# Redesigning a minibinder for a Pseudomonas AraC/XylS-type protein

The target was a Pseudomonas protein containing an AraC/XylS-type helix-turn-helix domain, and the starting design was a helical minibinder of 84 residues. Every complex described here was modelled, so the structures and the binding outcomes drawn from them are predictions, not measurements.

Target sequence: MIAMASTHHDSTCAYHPPEAGSGASGGLAPWRERLAKQMILTHLAEGIPVARLAEACALSRSHFARAFKCTTGMTPQDWLRRQRLARAKELIRNSDLSLTRISLECGFYDQAHFSRLFTRLEGVNPMSWRLIGE

Starting design: KKKKLMKIIKRMLKKAKKKMSKKQYKKFLKYSEDWLEDNDLDELDSDDLFDFLYNEMRIYEVKPDDVTREILDSLSEEFEKLRK

Modelled complex:
């Protein structure tokens, strides 16, 4: 009857990221996007100023910030936080490191702050998430 | 309400002022203004502000323990009031 593309297996869900459907050509050129993301990842634990990212991309700070958000759907700081959380998830799954150690190695202020941000993103605290194995 | 929050940030950053050069302090204020301009305050909470300020202080090598606790406690309270 209905070959419902709404089954969970259809990869059409990959087209739902809130990309800039506005048609604004204010996003980052691919080389700028790659450079900015690489710089953020290189400085994951200590962070990096948005102004330094903009300078490397030969853009003003405000232009870079808008273009980064247009391309990625989030600010550079939010993107950094998500990468820190992704790294934390990797450490939780692949090591016996304490949550305190993981939070500090990923650049968070302390475990309490890490746990709050993790819970906001994942819906469960990191200890519970570790037990679930996802 | 951005203007109000920026005044509160300025007051709190004065406590960190002796740990920054004049140039660093001015940059920090500029970046705070840019951050508030670049974000929708209705979508932010106090943890977002915490992360922004903490990361900026670390980048400028300001020791966060002496300032961050007071700033975060005060800002969390004021920011939650402004969201209403």
């Amino acid at each position: 009857m209905i070959a419902m593309a709404s089954t969970h297996h259809d990869s059409t869900c990959a087209y739902h990221p809130p990309e800039a459907g506005s048609g604004a050509s204010g996003g980052l050129a691919p080389w700028r996007e790659r450079l900015a993301k690489q710089m953020i990842l290189t400085h994951l634990a200590e962070g990096i100023p948005v102004a330094r990212l903009a300078e490397a991309c030969a853009l003003s700070r405000s232009h870079f910030a808008r273009a980064f958000k247009c391309t990625t759907g989030m600010t550079p700081q939010d993107w950094l936080r998500r990468q820190r959380l992704a790294r934390a998830k990797e450490l939780i799954r692949n090591s016996d490191l304490s949550l305190t150690r993981i939070s500090l190695e990923c650049g968070f202020y302390d475990q309490a702050h890490f746990s709050r941000l993790f819970t906001r993103l994942e819906g469960v605290n990191p200890m519970s998430w570790r037990l679930i194995g996802e | 309400k951005k203007k109000k929050l920026m005044k509160i940030i300025k007051r709190m950053l004065k406590k960190a002022k002796k740990k920054m050069s004049k140039k660093q302090y001015k940059k920090f204020l500029k970046y705070s203004e840019d951050w508030l301009e670049d974000n929708d305050l209705d979508e932010l909470d106090s943890d977002d502000l915490f992360d922004f300020l903490y990361n900026e202080m670390r980048i400028y090598e300001v020791k966060p323990d002496d300032v961050t606790r007071e700033i975060l406690d005060s800002l969390s309270e004021e920011f939650e009031k402004l969201r209403k």

The binder sat mainly on its third helix. There, Asp47, Asp48 and Asp51, with Asp45 in the preceding loop, made salt bridges to a cluster formed by the target's Arg81, Arg116 and Arg120. Binder Phe50 and Tyr54 rested against target Tyr109, Asn55 hydrogen-bonded to target Arg84, and Ile59 lay on the target loop from Gly47 to Pro49. On the binder's second helix, Asp34 and Asp38 paired with target Arg61.

Each design below added swaps to the best design so far, and only improvements were carried forward.

Design 1. F50T + D51L was predicted to impair binding. In the third helix, Phe50 had covered target Tyr109 and His113, while Asp51 had bonded to target Arg81 and His113. The variant could not be placed reliably. Losing either the ring or the charge could explain that.

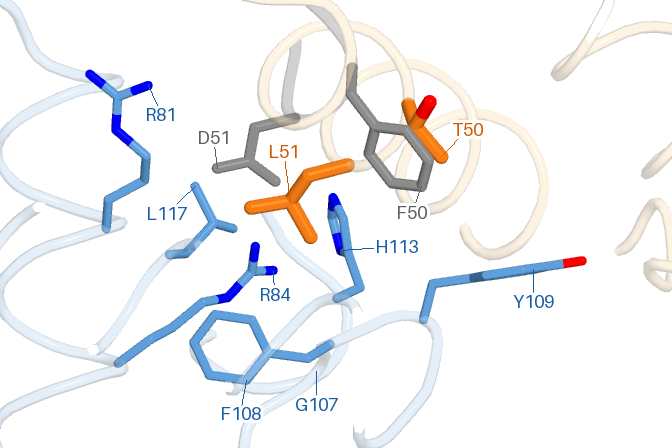
F50T + D51L near target Arg81, Tyr109 and His113, with old side chains gray, new ones orange and target residues blue. These views use one predicted model apiece and draw its polar contacts as dashes; the discussion ignores those that don't recur across predictions.

Design 2. With D51S + R58E, predicted affinity decreased, and no dependable binding arrangement emerged. Serine could not reproduce Asp51's salt bridge to target Arg81. Arg58, farther along the helix, had only grazed target Ala45, Glu46 and Gly107, but an acid there may have been repelled by that glutamate.

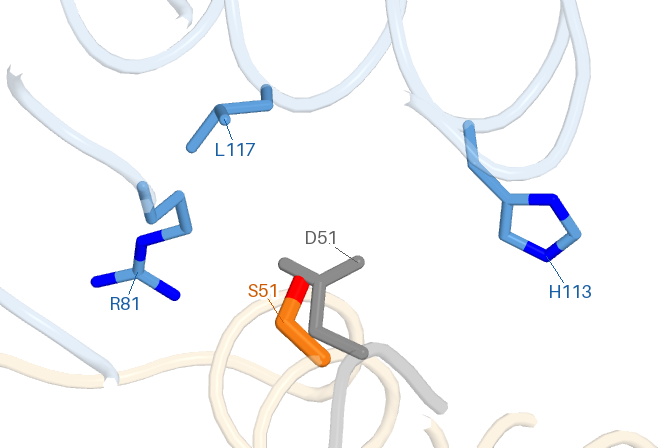
D51S beside target Arg81, His113 and Leu117.

Design 3. D45Q + I59Q was predicted to improve binding, and both swaps stayed. In the loop, Gln45 traded a salt bridge with target Arg120 for a hydrogen bond and packing. Gln59 still touched target Ile48 and Pro49, and its amide added a hydrogen bond to the backbone of target Glu46, which isoleucine's side chain cannot make. Either swap may have outweighed the loss of Asp51's bridge to target Arg81.

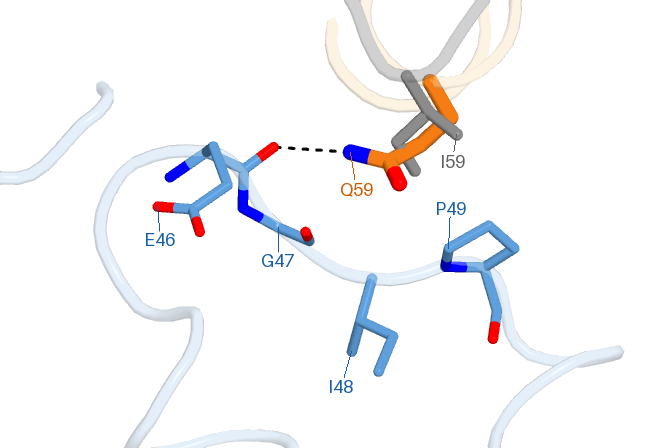
I59Q beside target Glu46, Gly47, Ile48 and Pro49.

Design 4. After P64L + T68V, the modelled interaction got weaker. Neither position, one in a loop and one in the fourth helix, held a steady target contact before or after. Asp51 regained its bridge to target Arg81 and Phe52 left target Gln77, shifts that do not clearly explain the result.

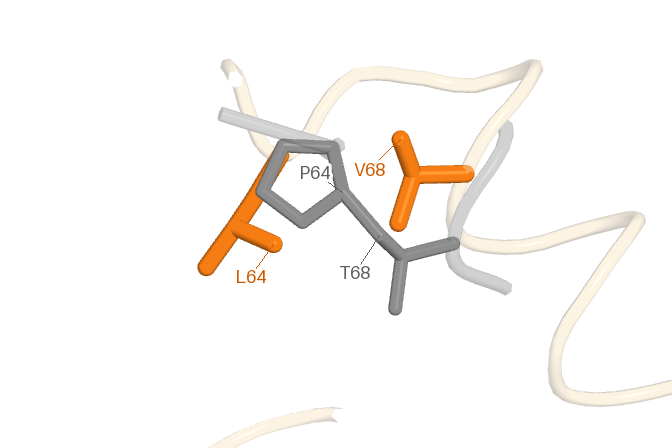
P64L + T68V, with no target residue near enough to draw.

Design 5. D48E + R69Y was predicted to diminish binding sharply. Asp48 had bridged target Arg81 and Arg120, while the fourth helix's Arg69 had lain on target Tyr109 and paired with target Asp110. The new complex was too uncertain to read, but tyrosine lacks the charge for that pairing, and the longer acid may have fitted poorly.

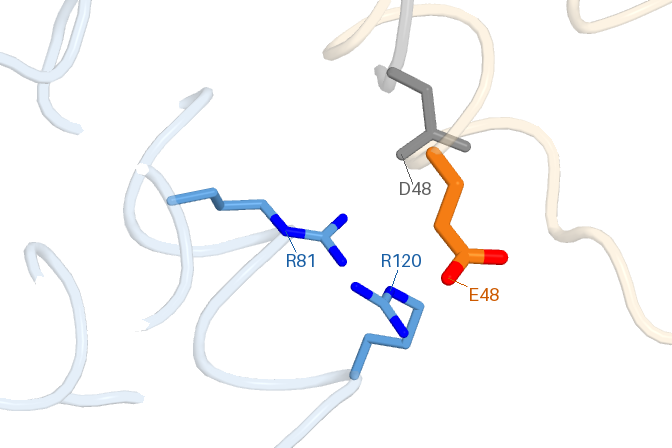
D48E with target Arg81 and Arg120.

Design 6. W35F + Y54M + N55D + P64L was predicted to boost binding greatly, giving a new best design so far. Asp55 turned a hydrogen bond with target Arg84 into a salt bridge. Flexible Met54 kept contact with target Tyr109 and also reached His113, Leu64 now met the same tyrosine, and Phe35, in the second helix, retained packing against target Gln77. Better charge pairing and nonpolar coverage probably helped, though no single swap could be credited.

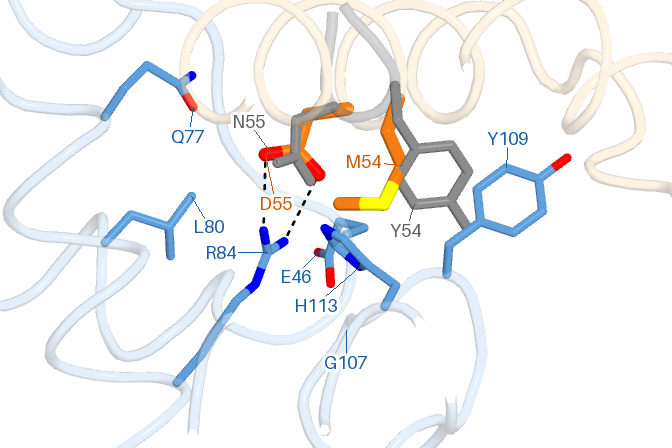
Y54M + N55D near target Arg84, Tyr109 and His113.

Design 7. Under F50P + R58F, predicted affinity decreased steeply, and the binder's placement became unreliable. Proline removed the ring facing target Tyr109 and His113 and probably disturbed the third helix. Arg58 had by now been hydrogen-bonding to the target backbone at Ala45, Gly107 and Phe108, a job phenylalanine's side chain cannot do.

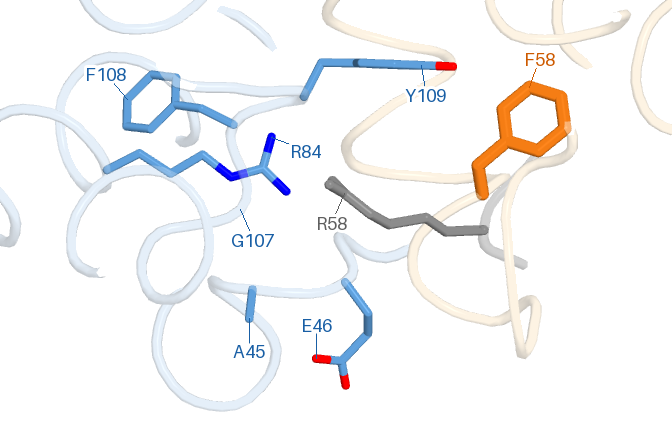
R58F laid onto the earlier design's pose, near target Ala45, Glu46, Gly107 and Phe108.

Design 8. M12N + Q45E made the modelled interaction stronger, and both were kept. Glu45 restored a salt bridge to target Arg120, combining the original aspartate's charge with glutamine's reach. Binder Thr68 also gained a hydrogen bond to target Tyr109. Position 12, in the first helix, had no lasting target contact either way, although an indirect contribution remained possible.

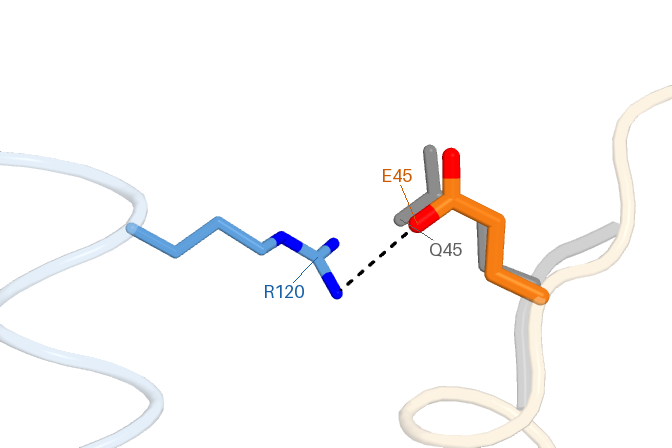
Q45E beside target Arg120.

Design 9. D34P + F50Y was predicted to impair binding severely. Asp34 had held target Arg61 through a salt bridge, packing and a backbone hydrogen bond; proline removed the charge and may have kinked the second helix. Tyrosine's extra hydroxyl may also have been awkward beside target Tyr109 and His113, but there was no trustworthy complex to inspect.

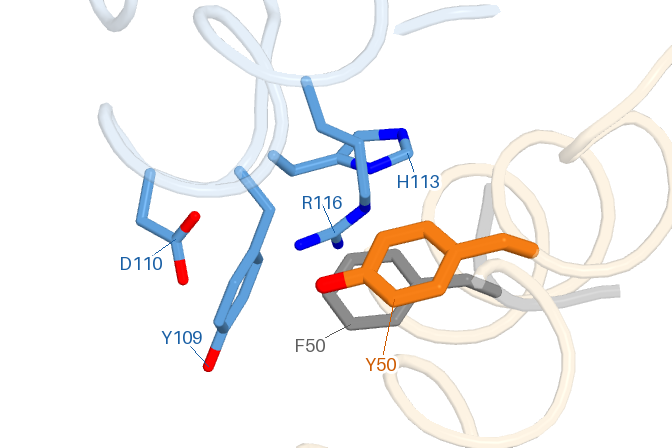
F50Y among target Tyr109, Asp110, His113 and Arg116.

Design 10. With D48W + F50M, the modelled interaction got much weaker. Trp48 spread over target Gln77, Asp78 and Arg81 but gave up the salt bridge to that arginine. Met50 touched target Tyr109 without reaching His113 as phenylalanine had. Added bulk apparently could not make up for these losses.

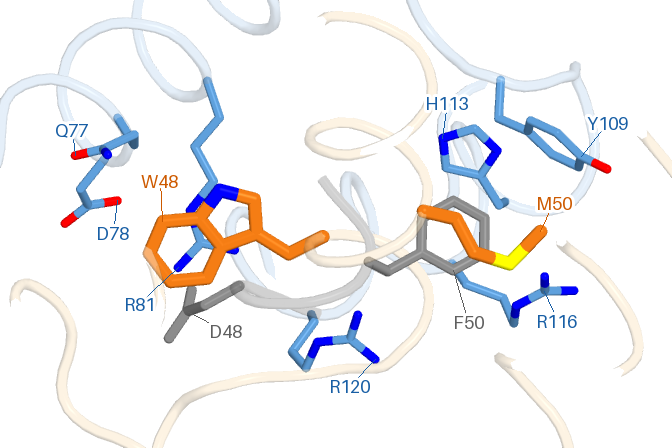
D48W + F50M near target Gln77, Asp78, Arg81, Tyr109 and His113.

Design 11. D51M + T68F brought a large decrease in predicted affinity. Met51 nestled against target Arg81, Phe108 and His113, replacing aspartate's salt bridge and hydrogen bond with packing alone. Phe68 likewise exchanged a hydrogen bond to target Tyr109 for packing, and Glu43, in a binder loop, lost its bridge to target Lys69. The missing polar bonds were a plausible cause.

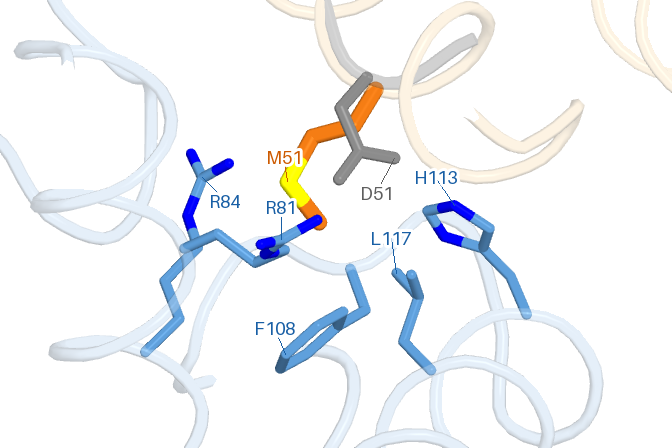
D51M among target Arg81, Arg84, Phe108, His113 and Leu117.

Design 12. D34W + D48E was predicted to diminish binding greatly. Trp34 leaned on target Ala51 and Arg61 but offered the arginine no charge. Glu48, though still acidic, lost the bridge to target Arg81 and sat near the negative target Asp78, suggesting that length mattered here. Binder Asp47 also lost its bridge to target Arg116.

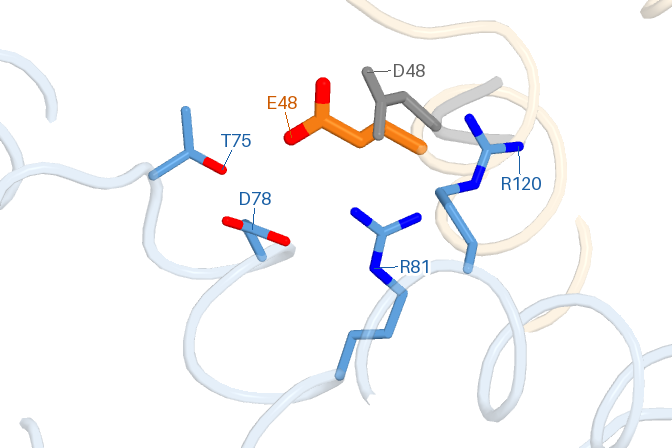
D48E with target Thr75, Asp78, Arg81 and Arg120.

Design 13. D51M + Q59N weakened the modelled interaction. Methionine again substituted packing for Asp51's bonds to target Arg81 and His113. Binder Asp47 took over those partners but abandoned its bridges to target Arg116 and Arg120, perhaps a poor exchange. The shorter Asn59 hydrogen-bonded to the target backbone at Glu46 and Gly47 while losing contact with target Ile48 and Pro49.

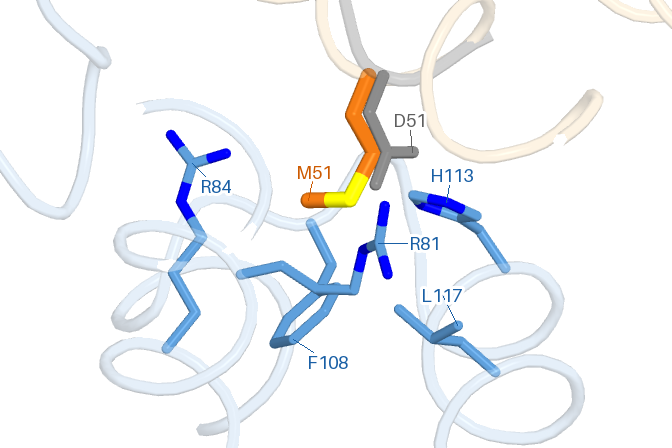
D51M facing target Arg81, Arg84, Phe108 and His113.

Design 14. For E43T + F52R, predicted affinity decreased heavily, with no convincing placement of the binder. Threonine removed the loop charge that had paired with target Lys69. Phe52, in the third helix, had only brushed target Gln77, but arginine there brought positive charge toward an arginine-rich surface, which may have added to the cost.

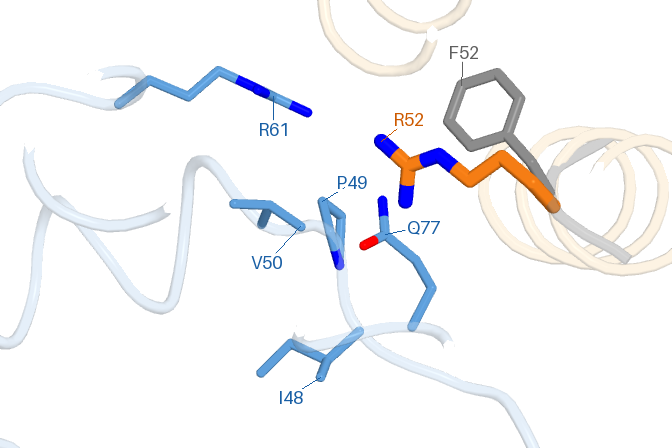
F52R near target Ile48, Pro49, Val50, Arg61 and Gln77.

Design 15. M54W + D55E was predicted to impair binding substantially. Trp54 retained target Tyr109 but lost methionine's contacts with target Phe108 and His113, while Glu55 still bridged target Arg84. The second helix also lost some contact with target Arg61 and Ala65, so the larger side chains may have shifted the binder.

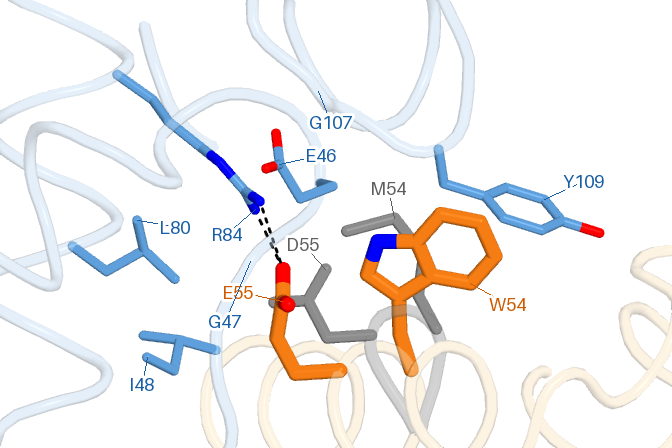
M54W + D55E near target Leu80, Arg84, Gly107 and Tyr109.

Design 16. With Y31N + T68V, predicted affinity increased, and both swaps were retained. Val68 packed against target Tyr109 where threonine had made a hydrogen bond. The same swap had found no steady partner in design 4, so its value may have depended on its surroundings. Position 31, in the second helix, had no consistent target contact before or after, but its effect could not be separated out.

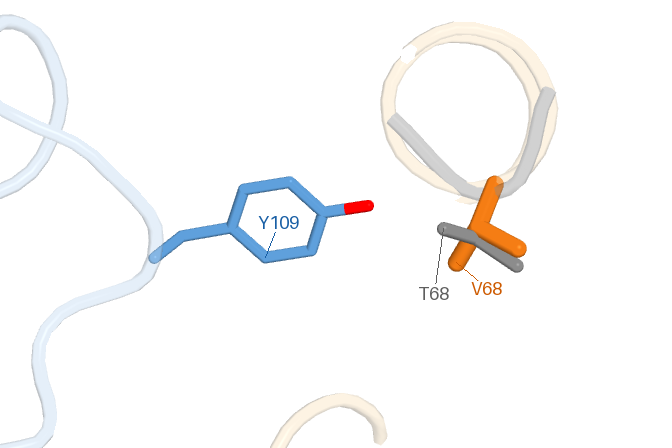
T68V beside target Tyr109.

Design 16 was the best overall, with a confidently modelled interface and much stronger predicted binding than the start. Its net changes were M12N + Y31N + W35F + D45E + Y54M + N55D + I59Q + P64L + T68V.

Final design: KKKKLMKIIKRNLKKAKKKMSKKQYKKFLKNSEDFLEDNDLDELESDDLFDFLMDEMRQYEVKLDDVVREILDSLSEEFEKLRK

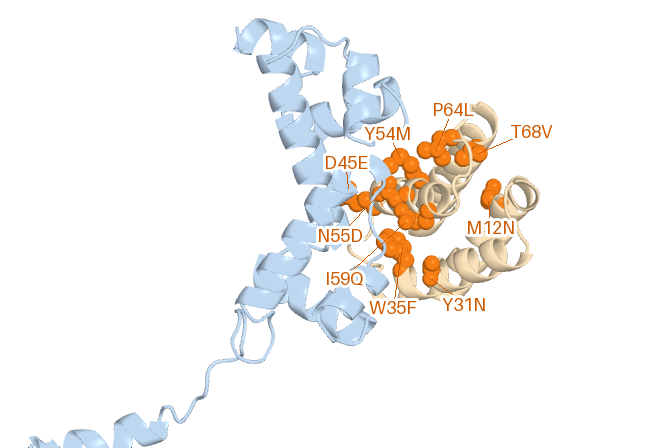
The final complex, with the target pale blue, the binder pale orange and side chains that differ from the start as orange spheres.

The predictions favored a binder that met this target's positive charges with acids of suitable length. Binder Asp34, Glu37 and Asp38 paired with target Arg61, Glu43 with Lys69, Glu45 with Arg120, Asp47 with Arg116 and Arg120, Asp48 and Asp51 with Arg81, and Asp55 with Arg84.

They also favored nonpolar side chains around target Tyr109, supplied by binder Phe50, Met54, Leu64, Val68 and Leu72. Nearby, long polar side chains suited the site: binder Arg58 and Gln59 hydrogen-bonded to the target backbone, and Arg69 paired with target Asp110.

Because swaps always came in groups, individual cautions remain inferences. Still, every design that replaced binder Asp34, Asp48, Phe50 or Asp51 had weaker predicted binding, even with a close chemical relative. The predictions favored keeping those residues and avoiding prolines within the contacting helices, nonpolar replacements for paired acids, and extra bulk at binder positions 54 and 55.